# Antibody Fv design against the Faecalibacterium Tat (twin-arginine translocation) pathway signal sequence

Target sequence: MKNITRRGFLQLMAATALVCATAPLTGCGKKNKKKLIIGTWYRQGSDDLAFTIYDDGTCMIDNDYGKGTWSIANEDQFTLTGFYGNSEIFTIIAIDKKSVTFGPPNADKNTDQTIVFWHTAEDAKNNAG

Starting heavy and light chains, each numbered sequentially: VH: EVQLVQSGAEVKKPGSSVKVSCKASGYPLRKQNISWVRQAPGQGLEWMGEIIPPLEFAYYAQKFQGRVTITADESTSTAYMELSSLRSEDTAVYYCARLRGDYELTAYWGQGTLVTVSS VL: NFMLTQPHSVSESPGKTVTISCTRSSGNIGDEDVQWYQQRPGSAPTTVIYRNDKRASGVPDRFSGSIDSSSNSASLTISGLKTEDEADYYCQSYDESNGYYVFGGGTKLTVL

Here is the predicted structure of the unmutated complex.
């Protein structure tokens, strides 16, 4: 009778957001991460689309392998649900109009376990070096 | 048939590095997370880290942070684990594994790779 | 982080039933799926139970898994014990808050 409810969770809808650059000295507000996360995302150094976040609360991961939902909790805990029937949680270390930096769940902002995605393939490739 | 096939046994000296490969077949690498787990002789299973292949993002156990690097190469359907600054206590069998099953596929393991660190 | 505690060893006669416990030290056992692995000497682990109570393909129906919220534990039950069931058994869960997999210490099952 009982199934595990913490996984296999599904949702729908998304929104747009605006945020400052990652440097603390930019002084931009922290709100609207939900606006800024919406769109296409390319891993730093790649021109392959990694995932897409829609403003209706849905997402698509890799070309055709994962459809799911997303949410942001506690201002910085970004969840992708439906990732092969599982959820993945990331800490949004930094996000602005062009890029997002993720860390592990509940990561310290000083973590060196990070990955960067860019909204466009051009920026993703240009920032590979 | 779904498989994780690992590279062969290695003998290493202290202070060197080892890189173990894990080739996925029968199910796409990018649709599953790959963990690395080790087992010292006569001991239990110790989780080292996991990669999310479509994102190329890896999480590591704190004990191994700074010494382990886990990567994936989608073009060859292969994940890798590299452990640096080897010590004799790193002697173990190293497994790649999918540790979270889902509706489509259960958890499953590679055959293991013995790494022996001796002077 | 939490720990998963298993008995170090259990033994039972062929044809009988054994239960191997897996107790979670903090948080709730039901928060994350529990997997059970069988490891025979010299071999890689293989999955016997996933998602608490689902048998992996090819696993006999005499293997079953359960969880008990009141004792904060998971259990692997093997009925009709056979000599080929002699192995080490590990439970495993996931700490979503820290992105961390947790293994029990393992239980050596001896079939006498």
């Amino acid at each position: 009778m009982k199934n595990i409810t913490r996984r296999g969770f599904l949702q729908l809808m998304a929104a747009t957001a605006l945020v400052c650059a990652t440097a603390p000295l930019t002084g931009c507000g922290k709100k609207n991460k939900k606006k800024l996360i919406i769109g296409t995302w390319y891993r730093q150094g790649s021109d392959d689309l990694a995932f897409t976040i829609y403003d209706d609360g849905t997402c698509m991961i890799d070309n055709d392998y994962g459809k799911g939902t997303w949410s942001i909790a506690n201002e910085d805990q970004f969840t992708l649900t439906g990732f092969y029937g599982n959820s993945e949680i990331f800490t949004i270390i930094a996000i602005d109009k062009k890029s997002v930096t993720f860390g592990p769940p509940n990561a310290d902002k000083n973590t060196d376990q990070t990955i960067v995605f860019w909204h466009t393939a051009e920026d993703a490739k240009n920032n590979a070096g | 048939e779904v498989q994780l096939v690992q590279s062969g046994a290695e003998v290493k000296k202290p202070g060197s590095s080892v890189k173990v490969s894990c080739k996925a077949s029968g199910y796409p690498l990018r649709k599953q997370n790959i963990s690395w787990v080790r087992q010292a002789p006569g001991q239990g299973l110790e989780w080292m880290g996991e990669i999310i292949p479509p994102l190329e993002f890896a999480y590591y156990a704190q004990k191994f942070q700074g010494r382990v690097t886990i990567t994936a190469d989608e073009s060859t359907s292969t994940a890798y684990m590299e452990l640096s600054s080897l010590r004799s206590e790193d002697t173990a069998v190293y497994y790649c594994a999918r540790l979270r099953g889902d509706y489509e596929l259960t958890a499953y393991w590679g055959q293991g790779t013995l790494v022996t660190v001796s002077s | 982080n939490f720990m998963l505690t298993q008995p170090h060893s259990v033994s039972e006669s062929p044809g009988k039933t054994v239960t191997i416990s897996c107790t979670r030290s903090s948080g709730n056992i039901g928060d994350e799926d529990v997997q059970w692995y069988q490891q025979r000497p010299g071999s890689a682990p293989t999955t016997v139970i996933y998602r608490n109570d689902k048998r992996a393909s090819g696993v006999p129906d005499r293997f079953s898994g359960s969880i008990d919220s009141s004792s904060n534990s998971a259990s692997l039950t093997i009925s009709g014990l056979k000599t080929e069931d002699e192995a080490d058994y590990y439970c495993q869960s996931y700490d979503e808050s820290n992105g961390y997999y947790v293994f029990g210490g393992g239980t050596k099952l001896t079939v006498l």

All structures and shifts in binding were predicted by computation, and none was confirmed by measurement.

## The heavy-chain loops and the target's strands

The first mutant combined heavy K31R/L55F with light E32N. Heavy K31 had rested against target Y65 and Y84, heavy L55 against target F51, F90 and F117, and light E32 had grazed target R6. With these changes in place, predicted binding rose, and all three were carried forward. In a shifted pose, heavy R31 kept the same neighbours, light N32 had no lasting contact, and light N98 gained a hydrogen bond to target N106. Heavy F55 additionally reached target L80 and F83. Its ring plausibly filled this hydrophobic patch better, although its contribution was not isolated.

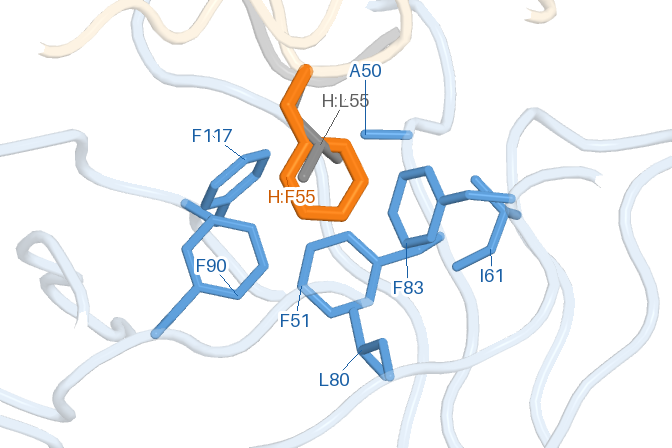
Heavy L55F among target F51, L80, F83, F90 and F117, with the old side chain gray, the new one orange and target residues blue. The close-ups each come from a single predicted structure, whose polar contacts are dashed; the text follows the consensus of the predictions, so the two can differ.

Heavy I52V/Y59E was paired with light E96R. Heavy I52 had contacted target F83, E88 and F90, heavy Y59 had lain on target P104, and light E96 had hydrogen-bonded to target S87. Against the best design so far, the mutant was predicted to be far weaker. No reliable pose emerged, so lost hydrophobic packing remained only a possible explanation.

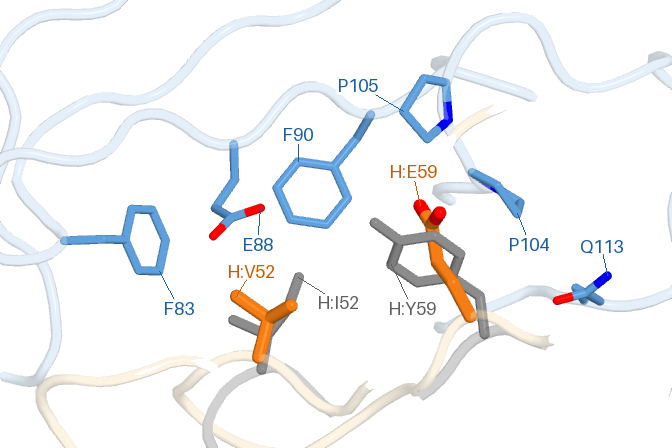
Heavy I52V/Y59E laid onto the earlier pose, near target F83, E88, F90 and P104.

In heavy N33Y/R98T/G101L, the original N33 had hydrogen-bonded to target E88, R98 had lacked a stable contact, and G101 had brushed target N86. The computed outlook for binding was strongly negative. Heavy Y33 still bonded to target E88, but the pose moved and heavy I52 left target F83 and F90. The added bulk may have displaced this neighbouring packing.

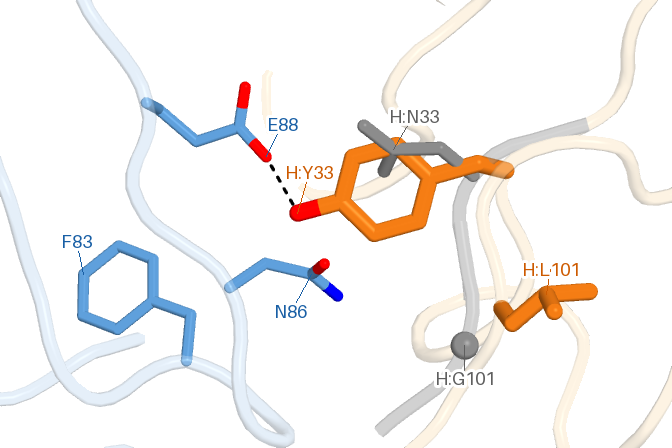
Heavy N33Y/G101L beside target F83, N86 and E88.

Heavy R31M/N33R came with light S97L. Heavy R31 had leaned on target Y65 and Y84, heavy N33 had bonded to target E88, and the light S97 backbone to target N106. The combination was modelled as severely destabilizing for binding. An arginine near target E88 might have seemed attractive, but no dependable structure showed whether it could fit.

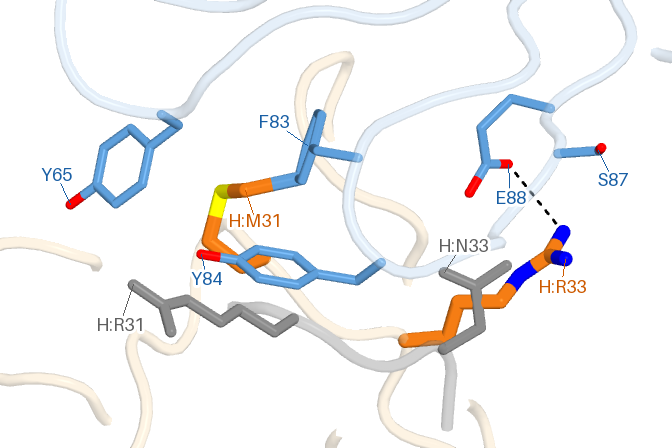
Heavy R31M/N33R with target Y65, F83, Y84, S87 and E88.

Heavy R31K/F55H/R100G altered the contacts of R31 with target Y65 and Y84 and of F55 with the hydrophobic patch. Heavy R100 had formed a salt bridge with target E88 and a hydrogen bond to the target S87 backbone. The calculations estimated that binding was greatly diminished. The pose was uncertain, but glycine could not retain the salt bridge, and the more polar histidine probably suited the patch poorly.

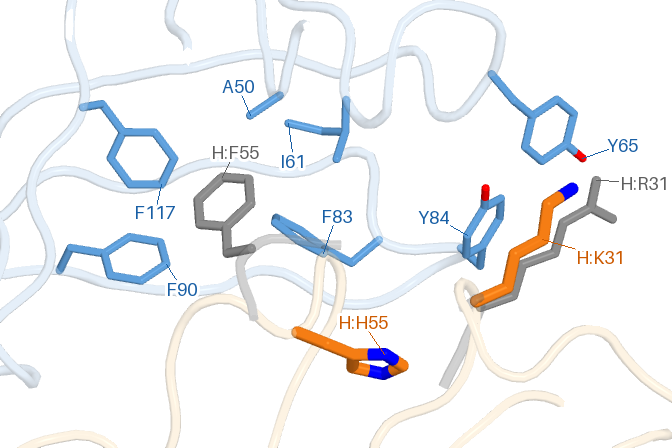
Heavy R31K/F55H laid onto the earlier pose, near target Y65, F83, Y84, F90 and F117.

Heavy I52R/R98Y was joined by light G99I. Only heavy I52 had made firm contacts, with target F83, E88 and F90, while light G99 had skimmed target P105. This mutant was expected to bind much more weakly than the best design so far. Heavy R52 lay against target E88 and bonded to the target S87 backbone, but missed both phenylalanines, and the other new residues found no steady partner. As the pose shifted, heavy N33 lost target E88 and heavy F55 lost target F83. A long, charged side chain apparently made a poor substitute for compact hydrophobic packing.

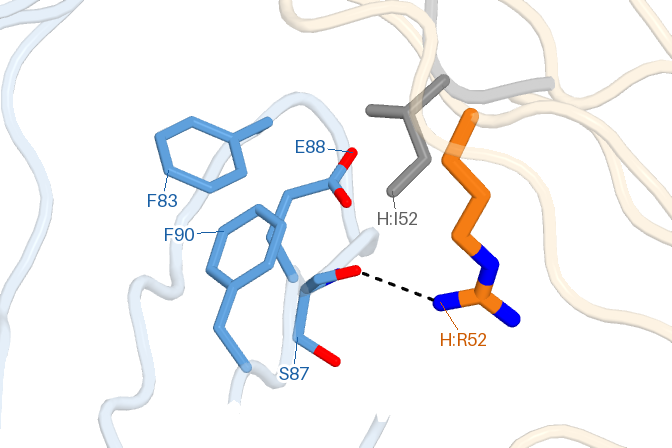
Heavy I52R beside target F83, S87, E88 and F90.

Heavy F55G/G101Q was combined with light E96Q. Heavy F55 had occupied the hydrophobic patch, heavy G101 had grazed target N86, and light E96 had bonded to target S87. With these changes, predicted binding fell steeply. Heavy G55 only skirted target R43, I115 and F117, and neither glutamine made a firm contact. In the altered pose, heavy I52 also lost target F83 and F90, suggesting that the missing ring had helped seat the whole loop.

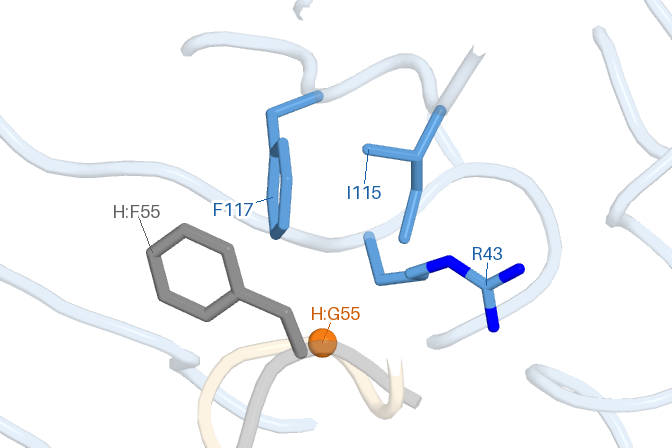
Heavy F55G near target R43, I115 and F117, with the old binder laid onto the new pose.

## Polar contacts and the target's loops

Heavy R31I/R100H was tried with light S97N. Heavy R31 had touched target Y65 and Y84, heavy R100 had engaged target S87 and E88, and the light S97 backbone had bonded to target N106. Relative to the best design so far, modelled binding was far weaker. No trustworthy pose was obtained, although a shorter, mostly neutral histidine seemed unlikely to replace the arginine's salt bridge.

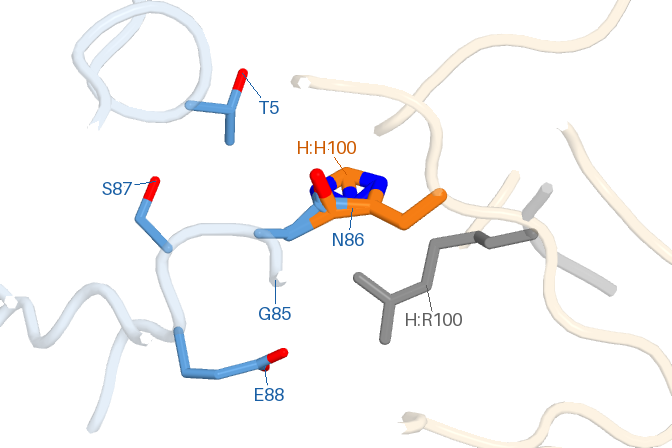
Heavy R100H with target G85, N86, S87 and E88.

Heavy R30H/N33G/Y59V changed residues that had supplied, respectively, a salt bridge to target D62, a hydrogen bond to target E88 and packing against target P104. The predicted effect on binding was very unfavourable. The antibody could not be placed with confidence, perhaps because three separate attachments had been disturbed together.

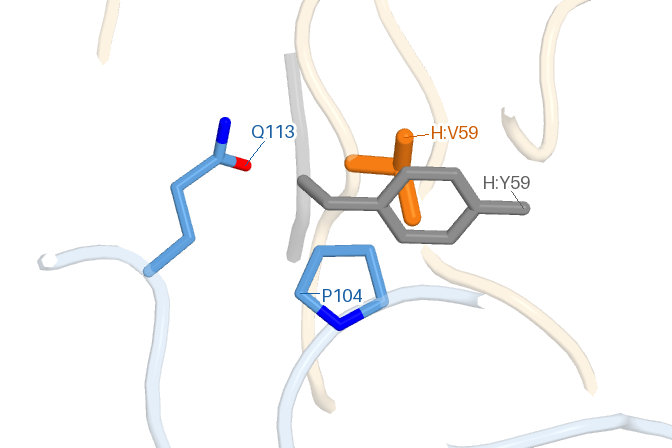
Heavy Y59V laid onto the earlier pose, beside target P104 and Q113.

Heavy P54I/G101A was accompanied by light E96L. Heavy P54 and G101 had only brushed target F83 and N86, respectively, and light E96 had hydrogen-bonded to target S87. The changes were computed to stabilize binding, and this mutant became the best design so far. Heavy I54 rested on target D62, the heavy A101 backbone bonded to target N86, and light L96 lay against target S87 and I89. Heavy Y103 also settled against target Y84 and G85, forming a backbone-to-backbone hydrogen bond with the former. These gains apparently outweighed the contacts lost between heavy R31 and target Y84, and between heavy I52 and F55 and target F83, though no single change could be credited.

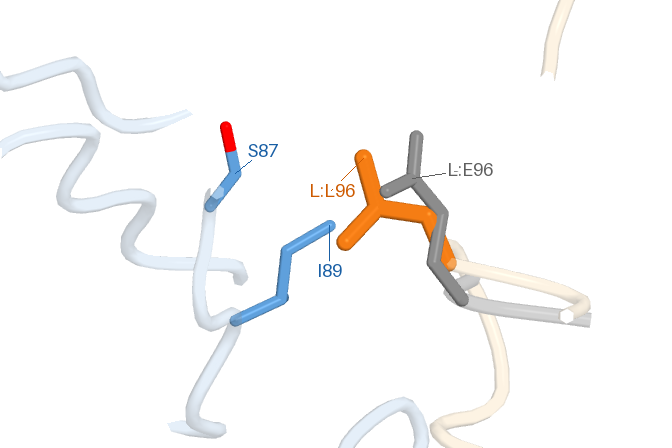
Light E96L beside target S87 and I89.

## The third heavy and light loops and their surroundings

Of the residues changed in heavy Q32H/D102T/A107P, only D102 had steadily touched the target, at Y84. The model estimated that the changes diminished binding. Heavy T102 still met target Y84, and heavy R31 regained it. However, heavy E104 lost its packing there and heavy A101 lost its bond to target N86, suggesting that the third heavy loop sat less well.

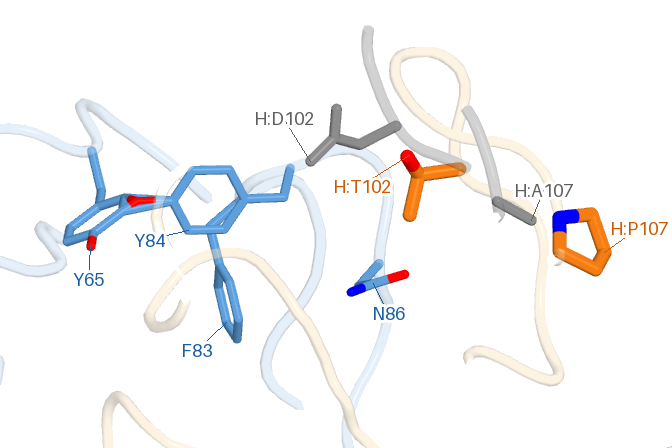
Heavy D102T/A107P with target Y65, F83, Y84 and N86.

Heavy Q32H/D102T, again altering the contact with target Y84, was then paired with light N98R, where the asparagine had hydrogen-bonded to target N106. This mutant was expected to bind less strongly than the best design so far. Heavy T102 only grazed target Y84, G85 and N86, and light R98 merely brushed target P105. Heavy A101 and Y103 lost their backbone bonds. The shared heavy changes may have unsettled this loop in both mutants, but they were never tested alone.

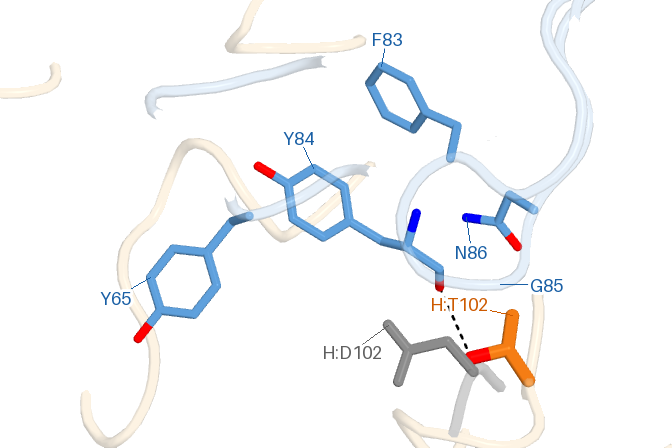
Heavy D102T near target Y84, G85 and N86.

Heavy F57I/Y103N came with light G99L. Heavy F57 had spanned target F90, G103, P104, T114 and I115, heavy Y103 had held target Y84 and G85, and light G99 had skimmed target P105. With these changes made, computed binding dropped sharply. The pose shifted, heavy I57 retained only target F90 and I115, and heavy N103 had no stable partner. Closer contact between light L99 and target P105 seemingly could not compensate for the two missing aromatic rings.

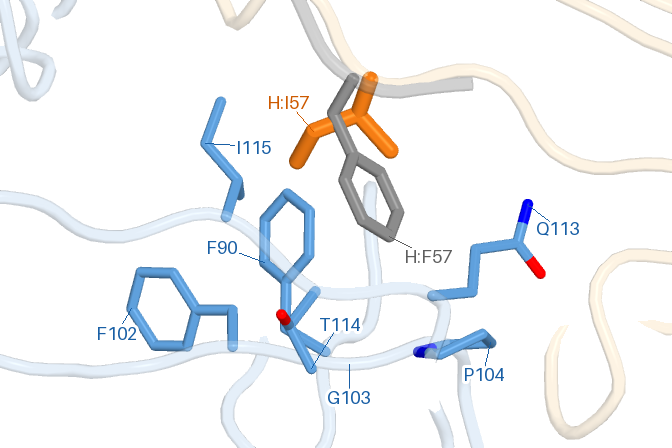
Heavy F57I among target F90, G103, P104, T114 and I115.

Heavy D102S was combined with light S97I/N98D. Heavy D102 had rested on target Y84, and both light residues had hydrogen-bonded to target N106. Compared with the best design so far, predicted binding was much weaker. All three positions kept those contacts, which therefore did not explain the result. Heavy A101 and Y103 lost their backbone bonds, however, pointing to a possible indirect effect on the loop.

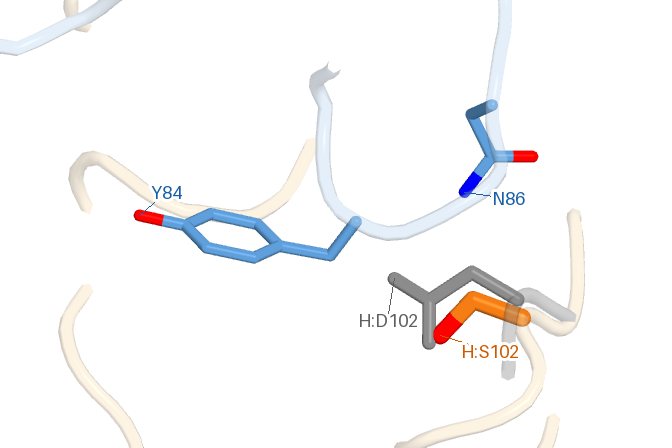
Heavy D102S near target Y84 and N86, with the old binder laid onto the new pose.

## The interface as a whole

The best design overall carried heavy K31R/P54I/L55F/G101A and light E32N/E96L. It was predicted to bind far better than the starting design, through a confidently modelled interface.

Final sequences: VH: EVQLVQSGAEVKKPGSSVKVSCKASGYPLRRQNISWVRQAPGQGLEWMGEIIPIFEFAYYAQKFQGRVTITADESTSTAYMELSSLRSEDTAVYYCARLRADYELTAYWGQGTLVTVSS VL: NFMLTQPHSVSESPGKTVTISCTRSSGNIGDNDVQWYQQRPGSAPTTVIYRNDKRASGVPDRFSGSIDSSSNSASLTISGLKTEDEADYYCQSYDLSNGYYVFGGGTKLTVL

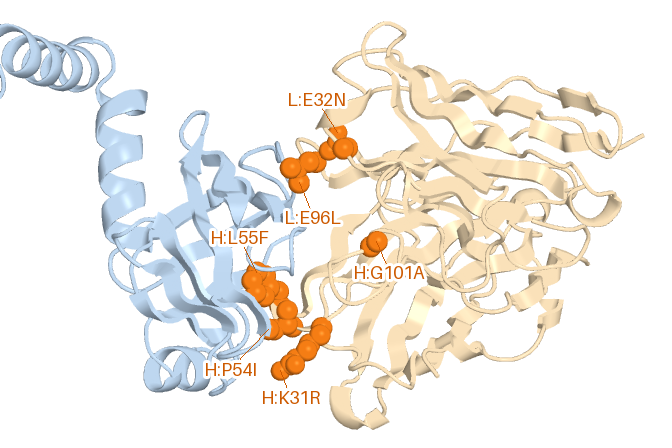
The whole final complex, with the target pale blue, the binder pale orange and side chains differing from the start as orange spheres.

Because changes always came in groups, preferences at individual positions remained inferences. The predictions favoured a hydrophobic centre around target F90, with isoleucine at heavy 52 and phenylalanines at heavy 55 and 57. Further packing came from heavy I54, heavy Y59 and light L96. The target's acidic residues were best met by hydrogen-bond donors and positive charges: heavy N33 and R100 at target E88, heavy R30 at target D62, and heavy R31, which formed salt bridges to target D62 and D64 in the final model. Along the target's loops, the favoured arrangement placed a small alanine at heavy 101, aspartate at 102 and tyrosine at 103 against target Y84 to N86, with light S97 and N98 bonded to target N106.

The predictions disfavoured combinations that removed the aromatic rings or made them more polar, put a charge at heavy 52, replaced heavy N33 or R100, or placed a large side chain at heavy 101. They also favoured retaining heavy D102, since every mutant that replaced it lost backbone hydrogen bonding nearby, even when its own contact survived.